# Substitutions in an antibody Fv against a Thermovirga DUF2703 protein

The surface covered by the binder, an antibody Fv, was a largely helical face of a DUF2703 domain-containing protein from Thermovirga. It mixed hydrophobic and charged side chains and was bordered by loops. All structures and effects described here came from computational prediction, and none was measured.

Target sequence: MNKIIIRHYSATAPRCQPVDQTIDTLQKVVSEMNPKLENIGFNLELELIRDDKCKVEDINKVTLSCQEMDFEETPLEEIIGVPVDMELCPCQEGSGECRALVVEGKAFQSLPPGLILDGILRVAFSALEQLGGGCGHSCDGCHGCGG

Starting Fv: VH: QVQLQQSDAELVKPGASVKISCKASGYRLPLLSLHWAKQKPEQGLEWIGYINVNSGNTKYNEKFKGKATLTADKSSSTAYMQLNSLTSEDSAVYFCKRQGYHHWGQGTTLTVSS VL: DIQMTQSPASLSVSVGETVTITCRASENIYFLLAWYQQKQGKSPQLLVYAADFLADGVPSRFSGSGSGTQYSLKINSLQSEDFGSYYCQHESARTITFGGGTRLEIK

The predicted pose of the binder on its target:
């Protein structure tokens, strides 16, 4: 079973609405996609990283990695190919700025499920190509069925 | 943000060759694999082949072996499709699309006319 | 080699009706199926991915369902902007198979 690790970064306190919403979405996506991905040889693991030393620009950052294909931890925005801005958000008593991924001119401080799934599927397809993926008649380049 | 920018429409004579490009503009991506598809006027989509831009690995629909050749330039994040020995049956719109969450290029119209 | 059978090939329907388009795969494709809408002269636009996840910005009147070899796209309360062509697509590691398409026309 190939493992895709999803990491979410935040400070320990206080958190804000875009961060909490992103965590909720990640939990939902992982729960809904794991049964599907297991059928093609993948398992998703969500790791919530809370660090008092988390830089402001890294709060609410999401990364993906897959050790089996030697895919090092990579920001979601780099996998998809979208820019990141810092924008005002309704949570912090200091700077009040949060990460936002910008897609077609729209800024998302709370990550929608579509962007998260886009990143997951790109990693899964690359792993299937590189490792020979799951077992099936449509599996191109399969030489090992196993999880 | 990533956009797949395809080269301009081509008007060519039968027997010629043409090279169509598809550039992932704005970003160098750690995972970039592209598919090519053909669509004749008022007809369906037909898969041509696949290329991993980072590795150069390819796979072709058997129907298009010998007709299409896929190459890539990793440093510019650009894929190319060369079509050889053109006939009127090759007149179509050709699309590139990114593997995964399915971004499509704008299409390149090829007209083969005597 | 996977075959995708999309039906119907065409439909003539009125605004406000509900439409269902189906795709049948020759073997299990798990959840690896997407639905696209294509307007005349334009690139296909993603509607649904992973069988039943609605793409960002797509109206909620669209929905996908299915597993194994049977998949469907449903359009509730059809709007005038929904007319056009629809395609299912299966994608494996290095291949794509398209359904034959469905032309949705105003009655």

Residues were numbered sequentially along each chain, not by an antibody scheme. Binder residues carry a VH or VL label, and unlabelled residues belong to the target. Each mutant was made from, and compared with, the current lead, initially the starting Fv.

## The CDR1 loops

The Y27V substitution in VH replaced a CDR-H1 tyrosine that packed against Gly81 and Val82. The variant was predicted to bind the target less well. The valine made no steady contact, and the loop's other contacts changed: VH Arg28 gained a hydrogen bond to Thr74, while VH Pro30 left Glu78 and VH Leu31 traded Arg122 and Val123 for Ile79. This rearrangement may have been the cost.

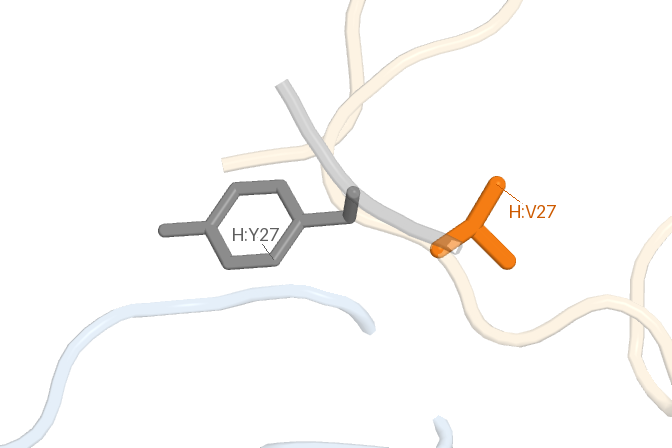
VH Y27V with the old binder laid onto the new pose, showing the old side chain in gray and the new in orange, with no target residue (blue in the close-ups) near enough to be drawn. Here and below, any dashes link polar atoms that lie close in one sampled model; a bond that most other predictions lack is treated as absent in the text.

VL L32G removed a CDR-L1 side chain that rested on Ile40 and Phe125. When binding was modelled, the substitution hurt it severely. No reliable pose emerged. The leucine had bridged hydrophobic residues from separate helices, and glycine probably left a gap while loosening the loop.

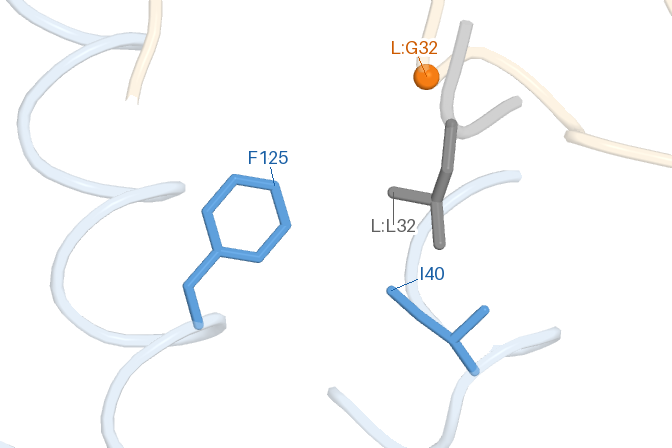
VL L32G with target residues Ile40 and Phe125.

VL F31Y added a hydroxyl to the neighboring ring, which lay against Met33, Lys36, Leu37 and Ile40. Against the current lead, it was predicted to give a poorer binder. The tyrosine kept only Lys36, although VL Ala50 picked up Met33. A polar group is costly to bury without a partner, which may have kept the ring out of this mostly nonpolar patch.

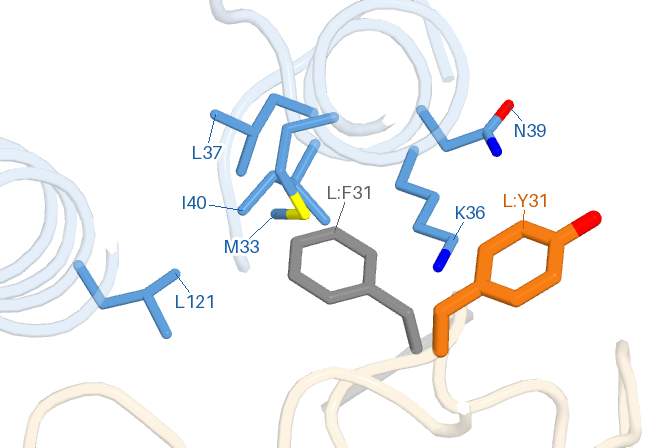
VL F31Y with target residues Met33, Lys36, Leu37, Asn39, Ile40 and Leu121.

## Contacts near Arg122, Leu128 and Lys36

VH R98K altered a CDR-H3 arginine that hydrogen-bonded to the backbone of Ile79 and Ile80 and packed against Arg122 despite their like charges. This variant was expected to bind more weakly. Lysine lost the hydrogen bonds and packing but stayed near the positive charge, and CDR-H1 contacts changed too. The flat guanidinium group, with its multiple donors, apparently offset a repulsion that lysine could not.

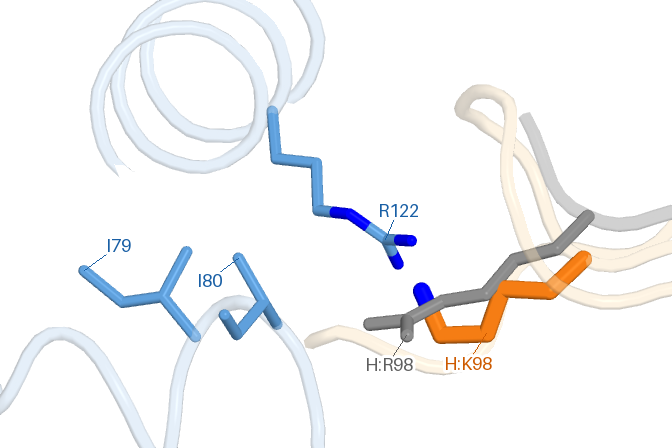
VH R98K with target residues Ile79, Ile80 and Arg122.

VL A93F enlarged a CDR-L3 residue that touched Leu128 and Glu129. Evaluation of the mutant predicted a loss in binding. Phenylalanine reached the same residues, but the pose shifted, and VH Pro30 and VH Leu31 lost contacts with Glu78, Arg122 and Val123. The added bulk seemed to displace the Fv without finding new partners.

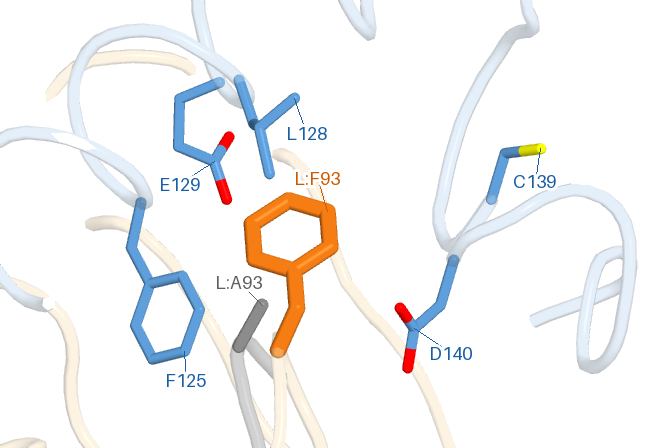
VL A93F, with the old binder laid onto the new pose, near target residues Phe125, Leu128, Glu129, Cys139 and Asp140.

VL A50E changed a CDR-L2 alanine whose backbone hydrogen-bonded to Lys36. It was predicted to leave the Fv a far poorer binder than the current lead. The complex could not be modelled with confidence. Although a lysine was nearby, the larger, charged side chain may have been crowded against hydrophobic surface around Leu121.

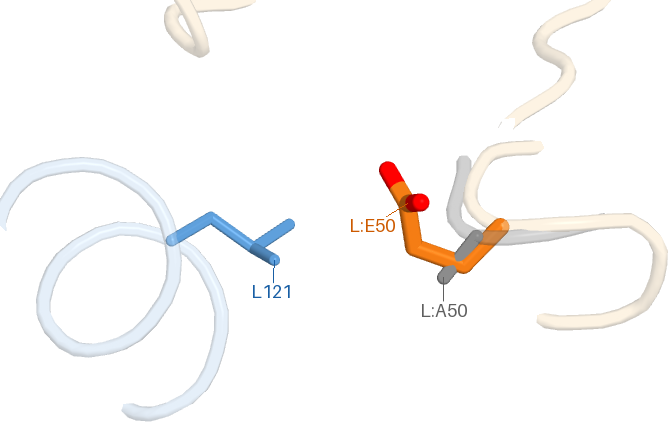
VL A50E with target residue Leu121.

## CDR-H1 and the edge around Glu78 and Gly81

VH P30N replaced a proline that packed against Glu78. The resulting variant probably bound less well, according to the prediction. Asparagine only grazed Phe71 and Ser126. VH Arg28 gained contacts with Thr74 and Glu78, but VH Leu31 lost Arg122, Val123 and Ser126, suggesting that the rigid proline had helped to position that leucine.

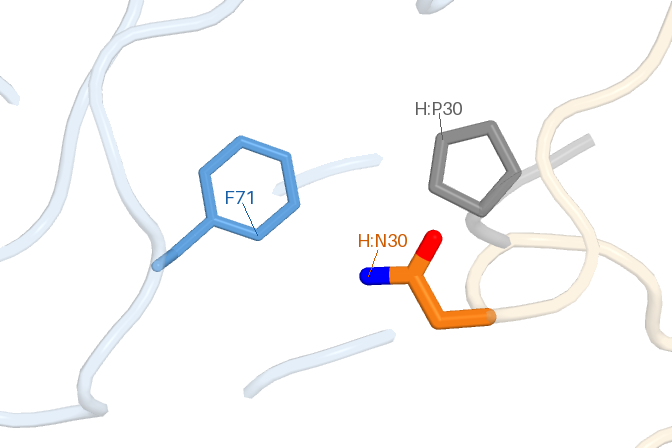
VH P30N, with the old binder laid onto the new pose, near target residue Phe71.

VH Y27N put a small polar residue in place of the tyrosine lying on Gly81 and Val82. In the computed comparison, the substitution helped binding, and this mutant became the current lead. Like valine, asparagine made no steady target contact, so contacts at this position did not explain the gain. It came without the neighboring losses seen with valine, and may simply have suited the loop's conformation better.

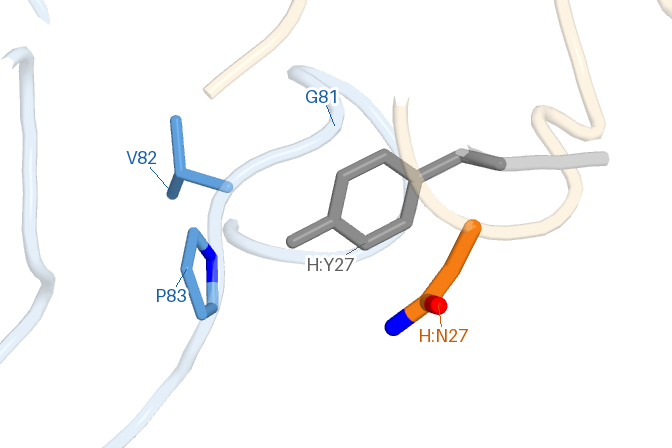
VH Y27N with target residues Gly81, Val82 and Pro83.

## The helix face from Leu121 to Glu129

VL S92L replaced a CDR-L3 serine that made only glancing contact with Phe125 and Asp140. Relative to the current lead, the predicted result was a weaker binder. Leucine merely brushed Phe125 and Leu128, while VL Arg94 lost its packing and salt bridge with Asp140. The larger side chain appeared to disturb a polar contact for little hydrophobic return.

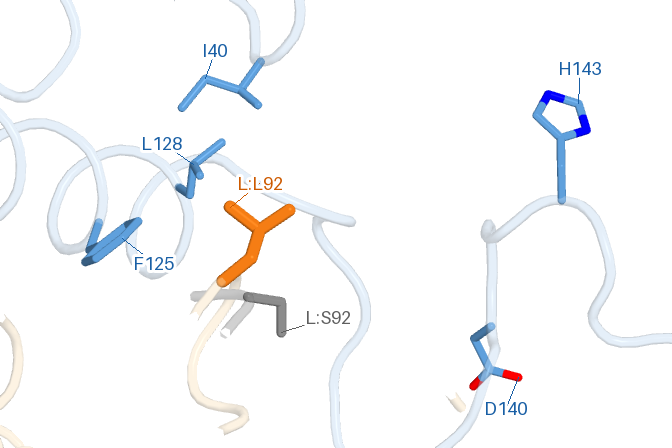
VL S92L with target residues Ile40, Phe125, Leu128, Asp140 and His143.

VH Y101F removed the hydroxyl from a CDR-H3 tyrosine that packed against Leu121. The variant was predicted to bind better and was carried forward, giving a VH Y27N/Y101F lead. The ring retained Leu121 and added Phe125. Without a hydroxyl to accommodate, it could probably settle more closely onto this hydrophobic patch.

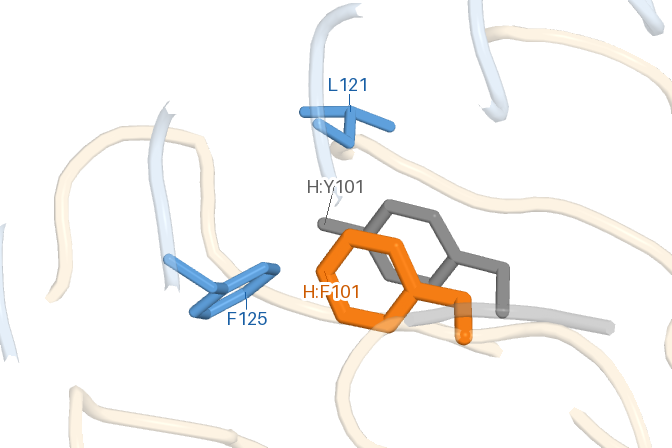
VH Y101F with target residues Leu121 and Phe125.

VH Y50G removed a CDR-H2 side chain that both packed against Glu129 and hydrogen-bonded to it. Modelled binding suffered heavily. Glycine had no steady contact and the pose shifted. VH Gln99 lost its backbone hydrogen bond to Arg122, VH Phe101 left Phe125 and VL Tyr49 left Leu121, while new VL contacts formed at Pro112 and Gly114. The ring had probably helped to brace the Fv on this helix.

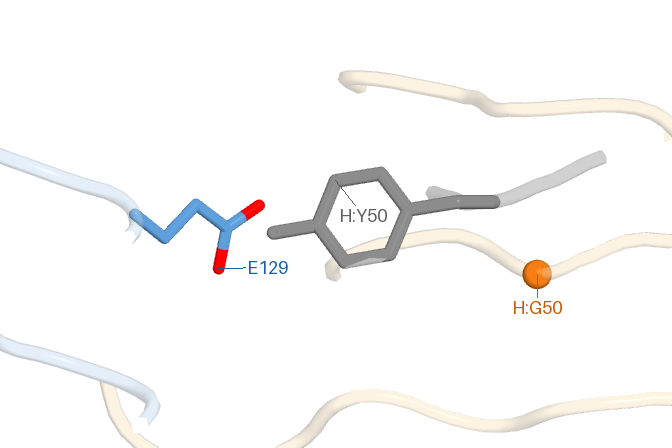
VH Y50G with target residue Glu129.

VL A93R placed a long, positive side chain where alanine had touched Leu128 and Glu129. Against the current lead, it was predicted to make a much poorer binder. Arginine kept both contacts, packed against Gly132 and hydrogen-bonded to the backbone of Leu128 and Gly132, but formed no salt bridge with Glu129. The added contacts did not account for the outcome; together with A93F, it suggested little tolerance for bulk here.

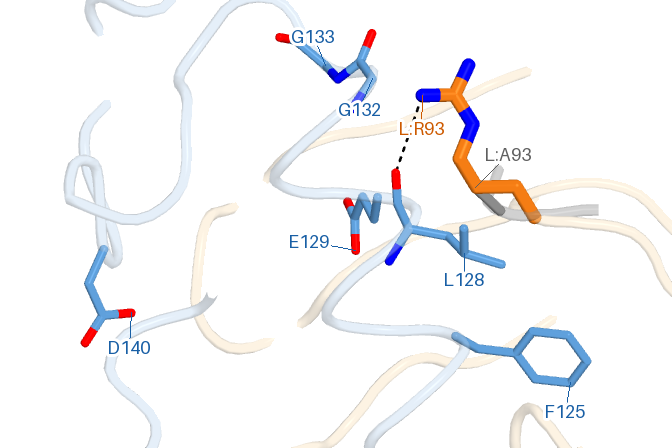
VL A93R with target residues Phe125, Leu128, Glu129, Gly132, Gly133 and Asp140.

## Charged and aromatic positions across the interface

VL D52V replaced the CDR-L2 aspartate that formed a salt bridge with Lys36. This variant was expected to bind far more weakly. Valine made no steady contact, and despite some gains elsewhere, packing was lost between VH Phe101 and Phe125, VL Tyr30 and Ile40, and VL Tyr49 and Leu121. The charge pair had probably helped to hold VL in register.

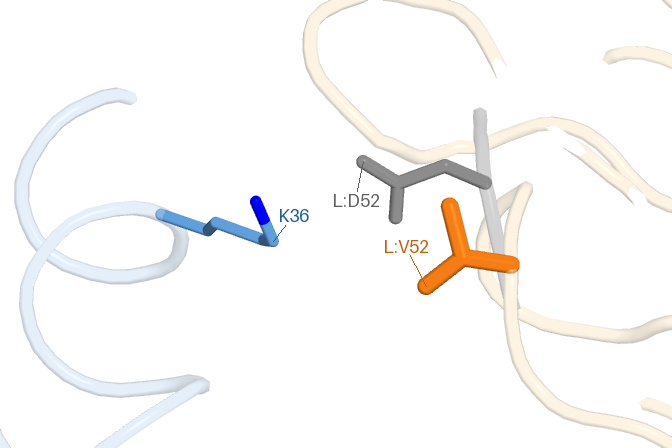
VL D52V with target residue Lys36.

VL E91R reversed the charge of a CDR-L3 residue that lay against Phe125. The substitution was computed to hurt binding greatly. Arginine still touched Phe125, but the packing lost with D52V was lost here too, and new contacts at Gly81, Pro83 and Gly114 did not compensate. Its length or charge may have disrupted the residues gathered around Phe125.

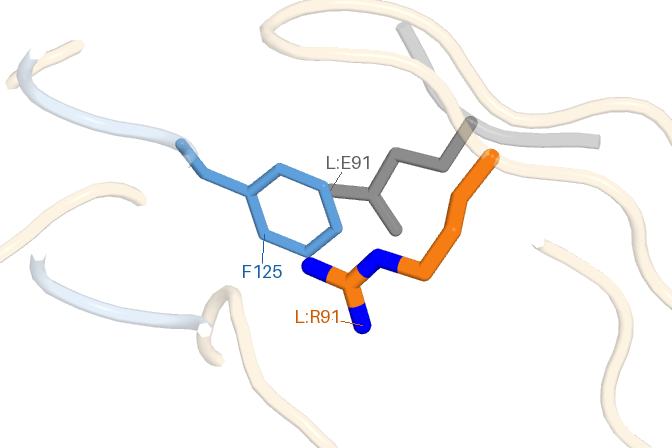
VL E91R with target residue Phe125.

VH Y50F kept the ring that packed against Glu129 but removed the hydroxyl that hydrogen-bonded to it. Predicted binding was about the same as for the current lead, which was retained. Phenylalanine preserved the packing without the hydrogen bond. Set beside Y50G, this indicated that the ring mattered more than the hydroxyl.

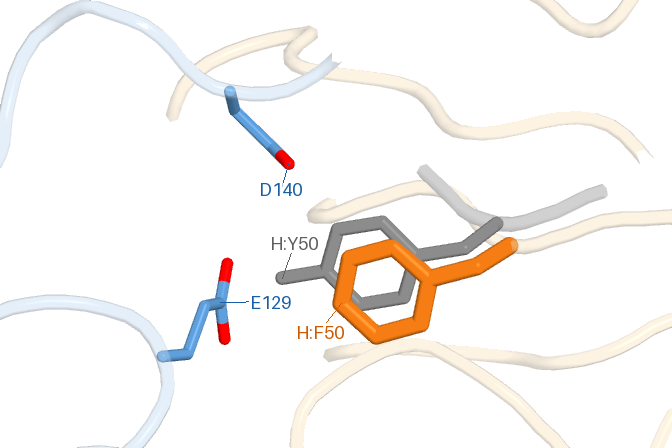
VH Y50F with target residues Glu129 and Asp140.

VH H102F replaced a CDR-H3 histidine that packed against Asp118. The variant was predicted to bind the target better and became the current lead. Phenylalanine kept Asp118 and added Gly114, Leu117 and Leu121, although VL Tyr30 lost Asn39. The larger, nonpolar ring probably covered this stretch of helix more fully, extending the patch occupied by VH Phe101.

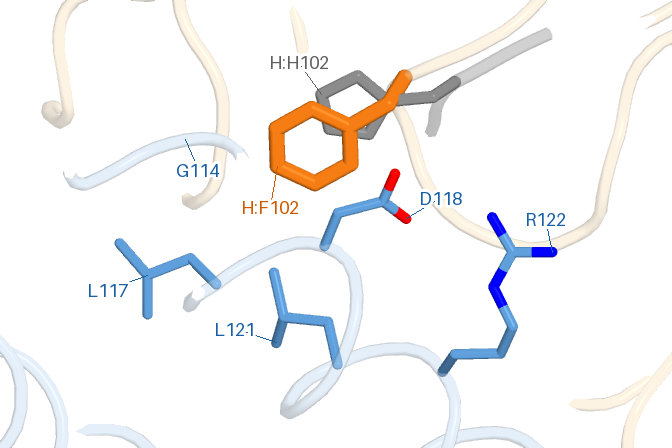
VH H102F with target residues Gly114, Leu117, Asp118, Leu121 and Arg122.

## The assembled interface

The best design overall carried VH Y27N/Y101F/H102F and an unchanged VL. It was predicted to bind far better than the starting Fv, and its interface was modelled with confidence.

Final Fv: VH: QVQLQQSDAELVKPGASVKISCKASGNRLPLLSLHWAKQKPEQGLEWIGYINVNSGNTKYNEKFKGKATLTADKSSSTAYMQLNSLTSEDSAVYFCKRQGFFHWGQGTTLTVSS VL: DIQMTQSPASLSVSVGETVTITCRASENIYFLLAWYQQKQGKSPQLLVYAADFLADGVPSRFSGSGSGTQYSLKINSLQSEDFGSYYCQHESARTITFGGGTRLEIK

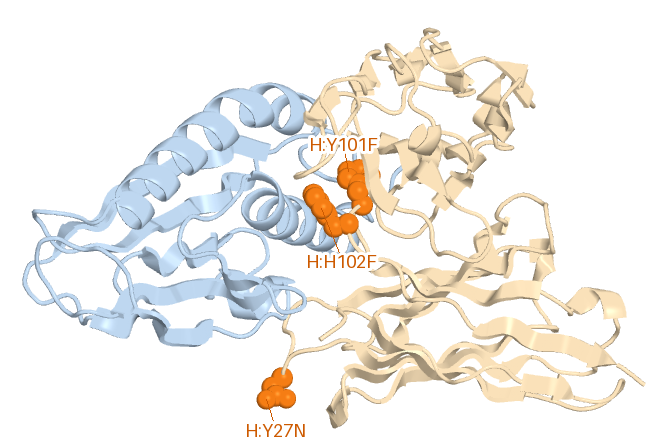
The whole final complex, with the target in pale blue, the binder in pale orange and the side chains that differ from the start as orange spheres.

The predictions favored nonpolar coverage of Leu117, Leu121 and Phe125 and the adjoining Met33, Leu37 and Ile40. Phenylalanine suited VH 101, VH 102 and VL 31, and leucine suited VL 32. Hydroxyls were disfavored at VH 101 and VL 31, whereas either tyrosine or phenylalanine served at VH 50 against Glu129.

Around this core, the models favored arginine at VH 98 for the Ile79 and Ile80 backbone, aspartate at VL 52 for Lys36, and glutamate over arginine at VL 91. In CDR-H1, they preferred proline at VH 30 and asparagine at VH 27, where no steady target contact was needed. They argued against enlarging the small residues at VL 50, 92 and 93, even when this added contacts, and against reducing VL 32 or VH 50 to glycine.